Q: The target is a GatB/Yqey family protein from Katanobacteria, with this sequence: MTVAQIKLKLYEAQKGRDALRVSVLRYLLAAINNAEIAFRTQGKMLGAADVESIIEKQIEQRVDSIQSYKAGNRQDLVDNEAAEMRILKELLDDAQ

The starting minibinder is: SKKEEIEVLKKLIEAVAEEIPELLPSAEKIANMTDRELKELAEELLVEAAEKLEEELEDLSAEEFKEVIKEVIKLIVEELAAIREEERERRRR

Predicted structure:
Amino acid sequence: MTVAQIKLKLYEAQKGRDALRVSVLRYLLAAINNAEIAFRTQGKMLGAADVESIIEKQIEQRVDSIQSYKAGNRQDLVDNEAAEMRILKELLDDAQ
Amino acid sequence: SKKEEIEVLKKLIEAVAEEIPELLPSAEKIANMTDRELKELAEELLVEAAEKLEEELEDLSAEEFKEVIKEVIKLIVEELAAIREEERERRRR
Repeated sequence: MTVAQIKLKLYEAQKGRDALRVSVLRYLLAAINNAEIAFRTQGKMLGAADVESIIEKQIEQRVDSIQSYKAGNRQDLVDNEAAEMRILKELLDDAQ
Repeated sequence: SKKEEIEVLKKLIEAVAEEIPELLPSAEKIANMTDRELKELAEELLVEAAEKLEEELEDLSAEEFKEVIKEVIKLIVEELAAIREEERERRRR
């Protein structure tokens, strides 16, 4: 999964007015940009494996949030986090 | 409309050609690329060009946008593959 591929998916989500997907992809691209800056400081290049690791971390964040919202009896927030997590998992599947 | 798709496609191709001096690797590097790497390079070139044409892309429907992007990527890949083959032939001489 490359940054260009993620940007193309963002264009498609904007055209489709998929607000949740736009939000997820924008947040992901911001995290990737921060990682790219940190890698450049170390003389490193951000690769596809690094992008996949960032996506995986964001999936783990959603898993943790779901557990917290379930404990708080907030099914509405569980459903939202699950939808965001599904979008992130689709990116990992499409990379293959 | 089909006319709008063709006009945006032409503008995207022109914008990609404008980016080539900045982003295109050497013919030697291209000669060593796999088909997957050529497609990834084409996508990078397209994204840079698309950032210059946001207003034109907004005029397209979601379906039109998807078809234009697919066709432009195909055309860029074909051009990159031609460069790859030409350099490979040059090496064999």

A: Every structure and every effect on binding described here is a computational prediction, not a measurement.

Q: Is the variant with E43L, A50L and S61W predicted to be the better binder?

A: No, it is predicted to be worse than the start. Binder Glu43 originally hydrogen-bonds to target Gln5 and lies against Leu8, while binder Ala50 meets target Tyr11 and binder Ser61 grazes target Lys15. The variant cannot be placed reliably. Leucine cannot make Glu43's hydrogen bond, which may matter, but no change is isolated.

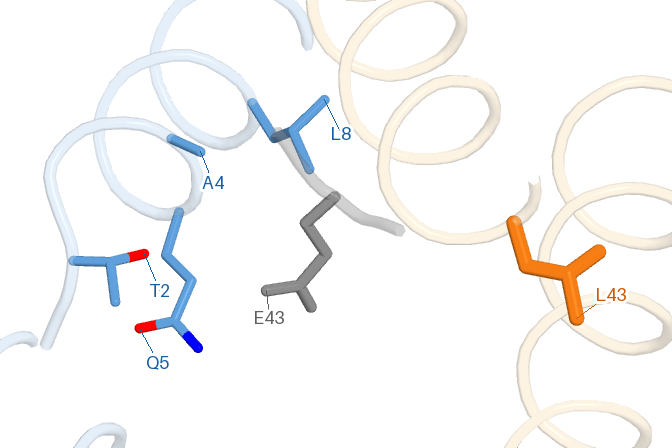
E43L, overlaid on the earlier pose, with the old side chain gray, the new one orange, and target Thr2, Ala4, Gln5 and Leu8 blue. In every panel, a dashed line is a polar contact in that particular model; the text counts only contacts that most of the models share.

Q: How do E40D, E43R and E51L, all in helix 3, compare with the start?

A: They probably underperform it. Binder Glu40 rests on target Thr2, Glu43 bonds to target Gln5, and Glu51 forms a salt bridge with target Lys7. No dependable pose emerges afterward. Leucine cannot keep that salt bridge, and arginine reverses the charge at 43, so either could contribute.

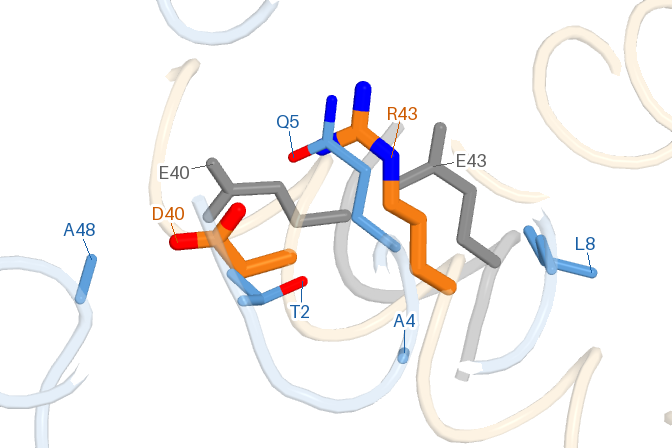
E43R and E40D, with target Thr2, Ala4, Gln5, Leu8 and Ala48.

Q: Do A62T, F65L and I69L, in helix 5, raise affinity?

A: No, predicted affinity falls. Binder Phe65 spans target Tyr11, Glu12 and Lys15, while binder Ala62 touches that lysine and Ile69 skims target Leu8. The new arrangement is uncertain, but leucine may cover less of this patch than the aromatic ring does.

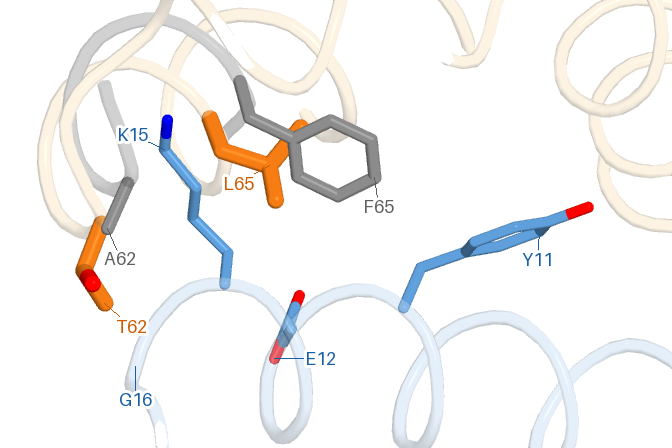
F65L and A62T, with target Tyr11, Glu12, Lys15 and Gly16.

Q: Is A62L alone predicted to give a better binder?

A: Yes, and it becomes the best design so far. Both alanine and leucine at this helix 5 position lie against target Lys15. Lysine has a long hydrocarbon stem below its charge, and the larger leucine plausibly buries more of it.

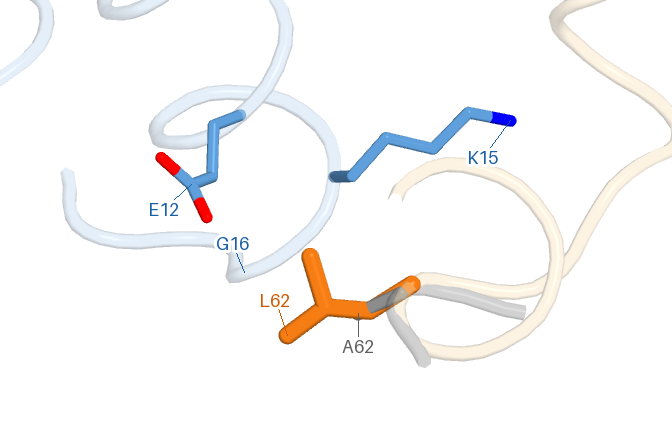
A62L, with target Glu12, Lys15 and Gly16.

Q: How does adding L57K, in helix 4, affect that design?

A: It probably underperforms. Binder Leu57 hydrogen-bonds to target Lys15 through its backbone, and with lysine there the complex is poorly defined. A backbone bond could survive a side-chain swap, so the cause may be a positive charge near Lys15 or the loss of nonpolar packing.

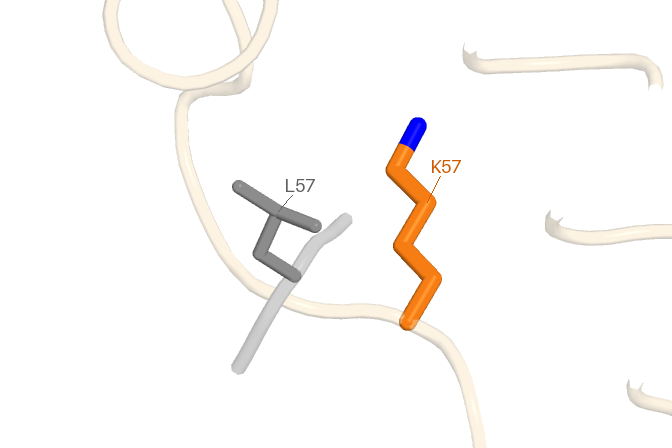
L57K, overlaid on the earlier pose, with no target residue near enough to draw.

Q: Is E43Q a gain-of-affinity change?

A: No, predicted affinity is about the same, so Glu43 stays. Glutamine keeps the hydrogen bond to target Gln5 and the contact with Leu8, and also nestles against Gln5. This suggests that the binder needs no negative charge here.

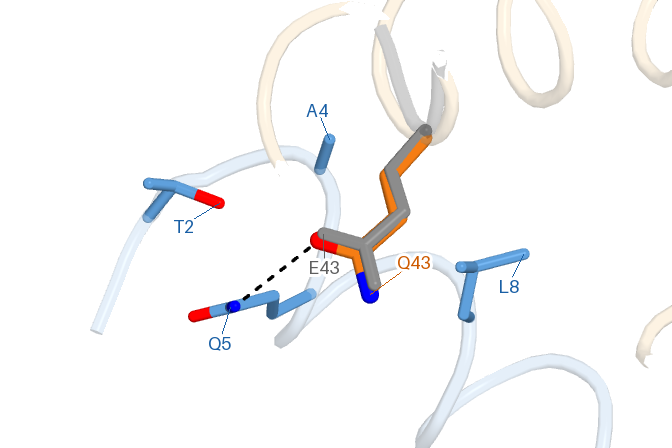
E43Q, with target Thr2, Ala4, Gln5 and Leu8.

Q: Is the variant with L46M, L57I and F65M predicted to bind better?

A: No, it is predicted to be worse. Beforehand, binder Leu46 only brushes target Leu8, Leu57 bonds to target Lys15, and Phe65 covers target Tyr11, Glu12 and Lys15. The variant has no trustworthy placement. Trading a flat ring for flexible methionine is one possible cause among the three.

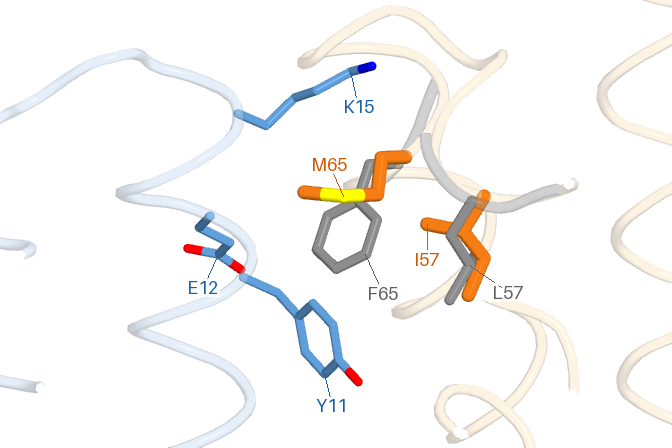
F65M and L57I, with target Tyr11, Glu12 and Lys15.

Q: How does V47Y compare with the best design so far?

A: It probably underperforms by a wide margin. Binder Val47, in helix 3, fits among target Ala4, Lys7 and Leu8. Tyrosine leaves the docking unresolved, plausibly because its ring is too big for a space that suits valine.

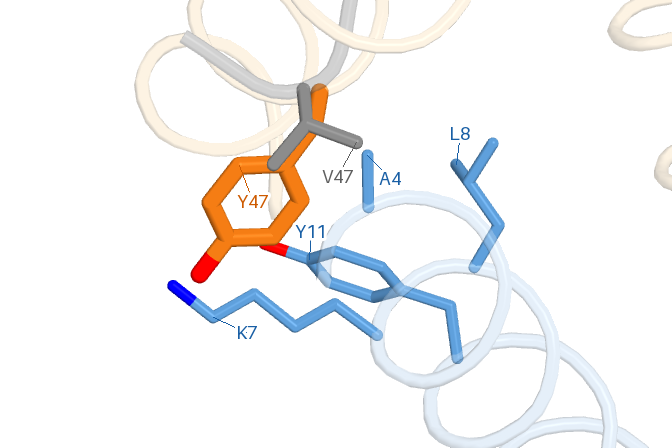
V47Y, with target Ala4, Lys7, Leu8 and Tyr11.

Q: Does L57V raise affinity?

A: Yes, predicted affinity improves, and it is carried forward with A62L. Binder Val57 keeps the backbone bond to target Lys15 and adds contact with target Tyr11. Binder Ala50 also regains the Tyr11 contact seen at the start. The shorter side chain may let the binder settle more closely around that ring.

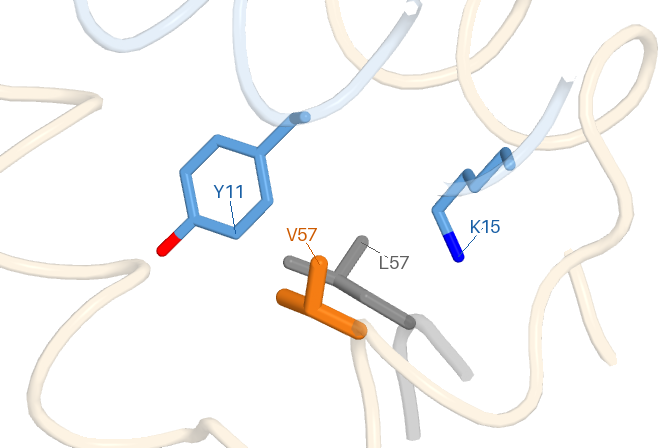
L57V, with target Tyr11 and Lys15.

Q: Is the V47M variant predicted to be the better binder?

A: No, it is predicted to be far worse. Valine's fit against target Ala4, Lys7 and Leu8 gives way to an uncertain pose. Methionine is nonpolar but longer, so together with tyrosine it suggests a size limit at binder position 47.

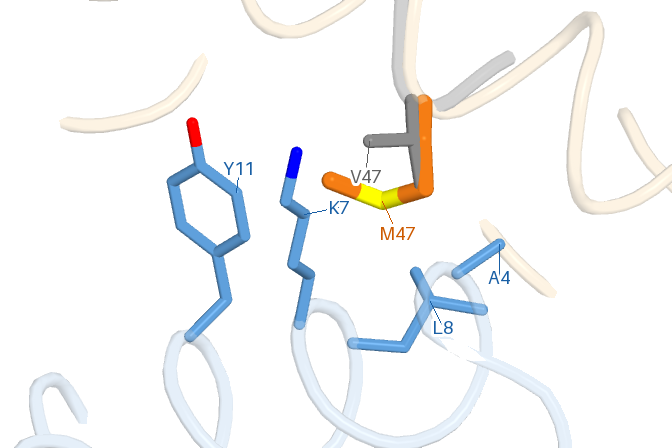
V47M, with target Ala4, Lys7, Leu8 and Tyr11.

Q: How does a step combining A50L, E58K and L62W fare?

A: It probably falls far short of the best design so far. Binder Leu50 still meets target Tyr11, and Lys58 makes a backbone bond to target Lys15, which Glu58 only grazes in this comparison. Binder Trp62 adds target Gly16 to Leu62's contacts with Glu12 and Lys15. Binder Leu46 and Lys66 also reach target Leu8 and Glu12, respectively, but Val57 loses target Tyr11. That loss may matter, though the contacts do not explain so large a drop.

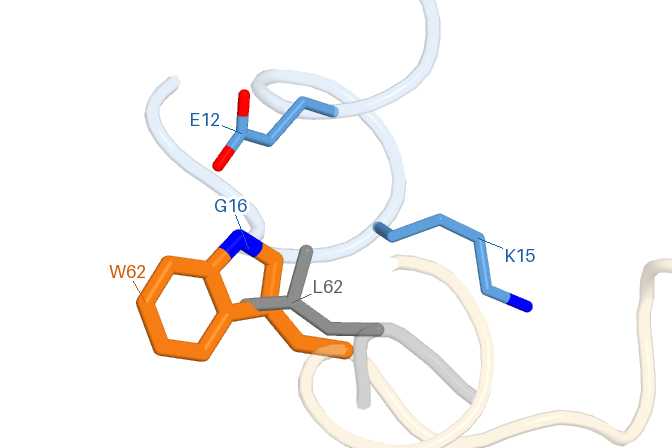
L62W, with target Glu12, Lys15 and Gly16.

Q: Do R36E, E51Q and I69F bring a gain in affinity?

A: No, they sharply reduce predicted affinity. Before the changes, binder Arg36 hydrogen-bonds to the backbone of target Ala95, Glu51 pairs with target Lys7, and Ile69 skims target Glu12. The new contacts cannot be assigned. Glutamate cannot replace arginine as a hydrogen-bond donor, and glutamine cannot form a salt bridge, but phenylalanine's bulk could also contribute.

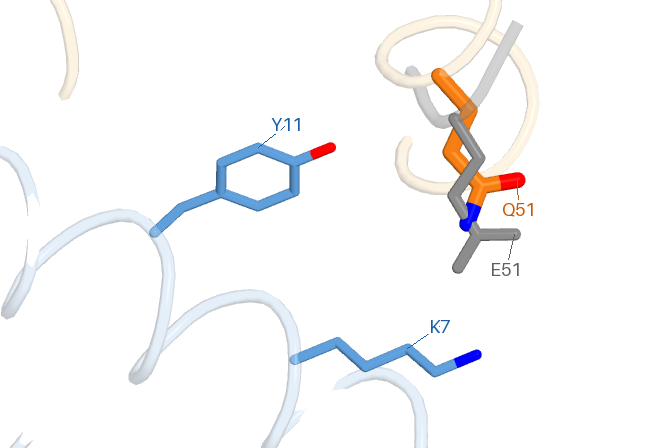
E51Q, with target Lys7 and Tyr11.

Q: Is the variant with A50M, K66L and I69V predicted to bind better?

A: Yes, and all three changes are kept. Binder Met50 reaches target Leu8 as well as Tyr11, where alanine meets only the tyrosine. In helix 5, Leu66 sits against target Glu12, which Lys66 hardly reaches. Binder position 69 stays peripheral, brushing target Leu8 instead of Glu12. Wider nonpolar coverage is a likely reason, though the credit cannot be divided.

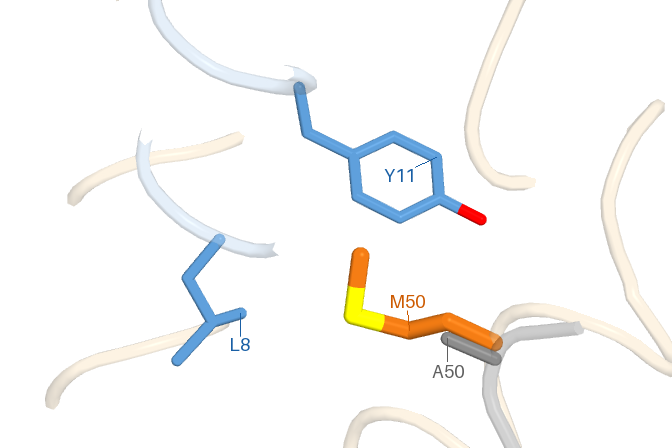
A50M, with target Leu8 and Tyr11.

Q: How do I20V, K29Q and R93Q affect this design?

A: The variant probably matches it, and is not kept. These binder positions lie in helix 1, helix 2 and the chain's tail. None makes lasting contact with the target before or after, which fits the neutral result.

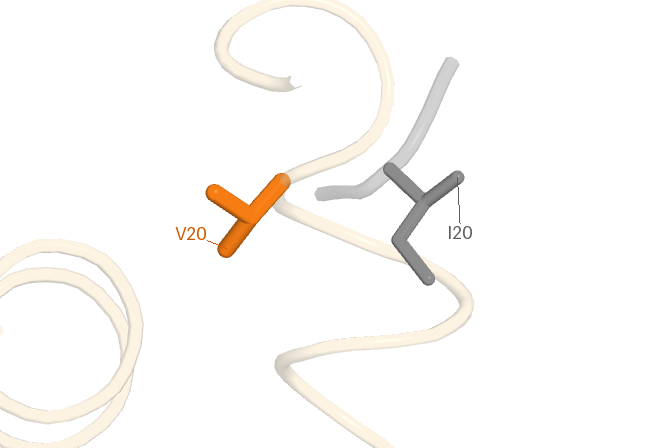
I20V, with the old binder overlaid on the new pose and no target residue near enough to draw.

Q: Do E5F, E44A and E58D raise affinity?

A: No, predicted affinity drops steeply. Binder position 5 stays off the interface, and 44 still only grazes target Ala4. Binder Asp58 forms a salt bridge with target Lys15 in place of Glu58's backbone bond. Meanwhile, binder Met50 loses target Leu8, and Val57 loses both target Tyr11 and its bond to Lys15. The new charge pair may come at the expense of the surrounding fit.

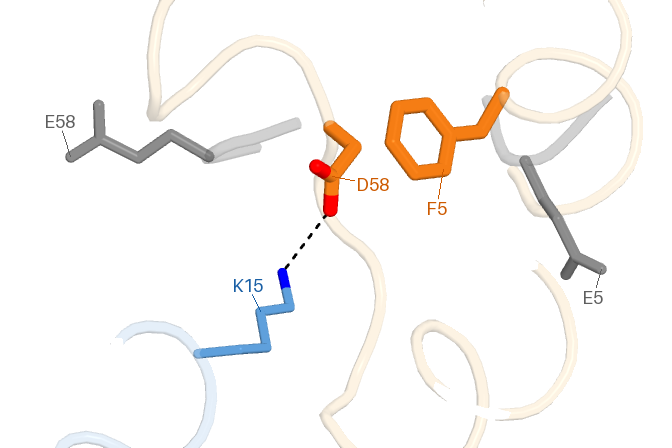
E58D and E5F, with target Lys15 and the old binder overlaid on the new pose.

Q: Is the L60P variant predicted to be the better binder?

A: No, it is predicted to be much worse. Binder Leu60, in the loop between helices 4 and 5, hydrogen-bonds through its backbone to target Lys15. With proline, no convincing complex emerges. Its ring restricts the backbone and may bend the loop away from the shape that holds the lysine.

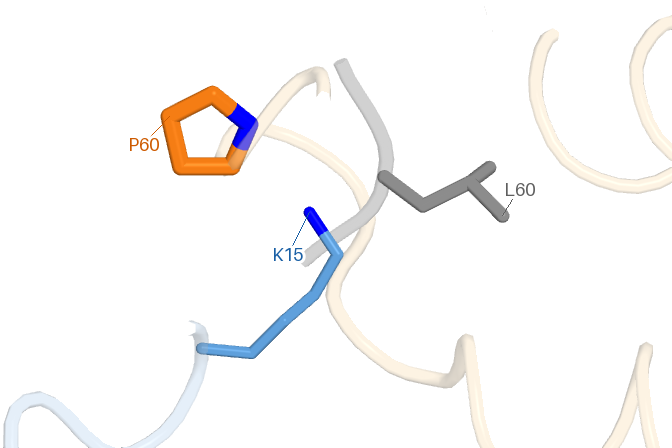
L60P, overlaid on the earlier pose, with target Lys15.

Q: How does F65N compare with the best design so far?

A: It probably underperforms severely. Binder Phe65 lies across target Tyr11, Glu12 and Lys15, whereas the variant's position is unclear. Small, polar asparagine presumably cannot replace that broad nonpolar face. This agrees with the mixed steps containing leucine or methionine here.

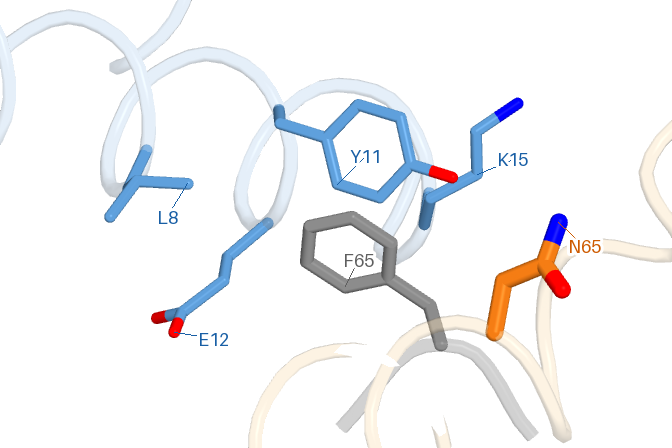
F65N, with target Leu8, Tyr11, Glu12 and Lys15.

Q: Do E40V, V57L and E58D improve affinity?

A: No, they lower predicted affinity. Binder Val40 touches target Thr2 as glutamate does, and Asp58 retains the backbone bond to target Lys15. Binder Leu57 keeps its own backbone bond but loses target Tyr11. That reversal is a plausible cause, since valine beats leucine when compared alone.

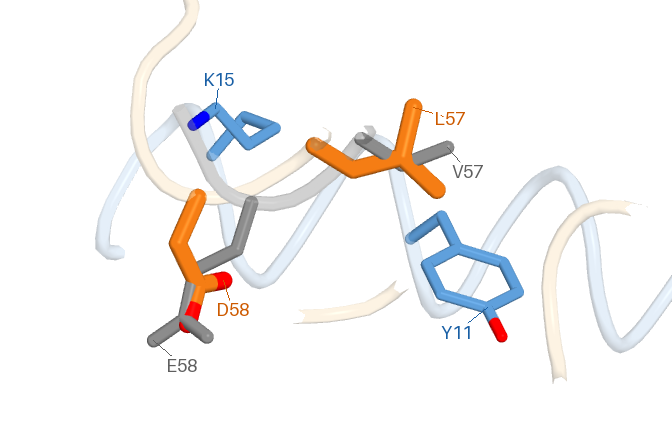
V57L and E58D, with target Tyr11 and Lys15.

Q: Which design is best overall?

A: The one carrying A50M, L57V, A62L, K66L and I69V. It is predicted to bind far better than the start, with a confidently modelled interface. Its sequence is: SKKEEIEVLKKLIEAVAEEIPELLPSAEKIANMTDRELKELAEELLVEAMEKLEEEVEDLSLEEFLEVVKEVIKLIVEELAAIREEERERRRR

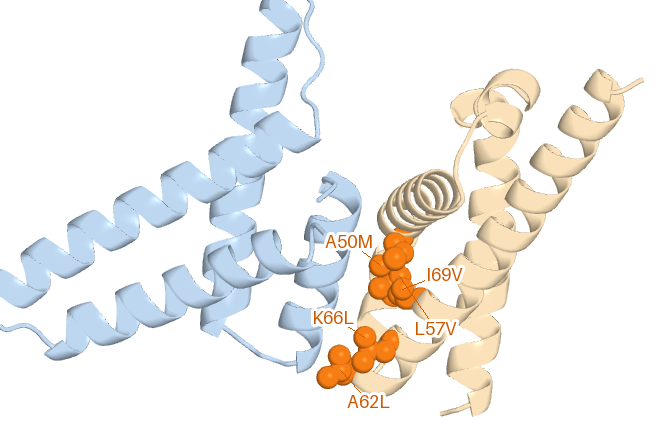
The whole final complex, with the target pale blue, the binder pale orange, and side chains that differ from the start as orange spheres.

Q: What does this target want from a binder?

A: The predictions favor closely fitted nonpolar coverage of the target helix from Ala4 to Lys15. On the binder, that means compact valine at 47, aromatic phenylalanine at 65, valine at 57 against target Tyr11, and leucine at 62 along target Glu12 and Lys15. Binder Met50 and Leu66 extend the coverage, though their support comes only as a group with Val69.

Around that patch, the favored designs keep binder Glu51 paired with target Lys7, and glutamate or glutamine at 43 bonded to target Gln5. The binder backbone at 57, 58 and 60 holds target Lys15.

The predictions disfavor longer or bulkier side chains at 47, loss of the ring at 65, lysine at 57 and proline at 60. They also suggest caution with added contacts or salt bridges that cost the existing fit around target Leu8 and Tyr11.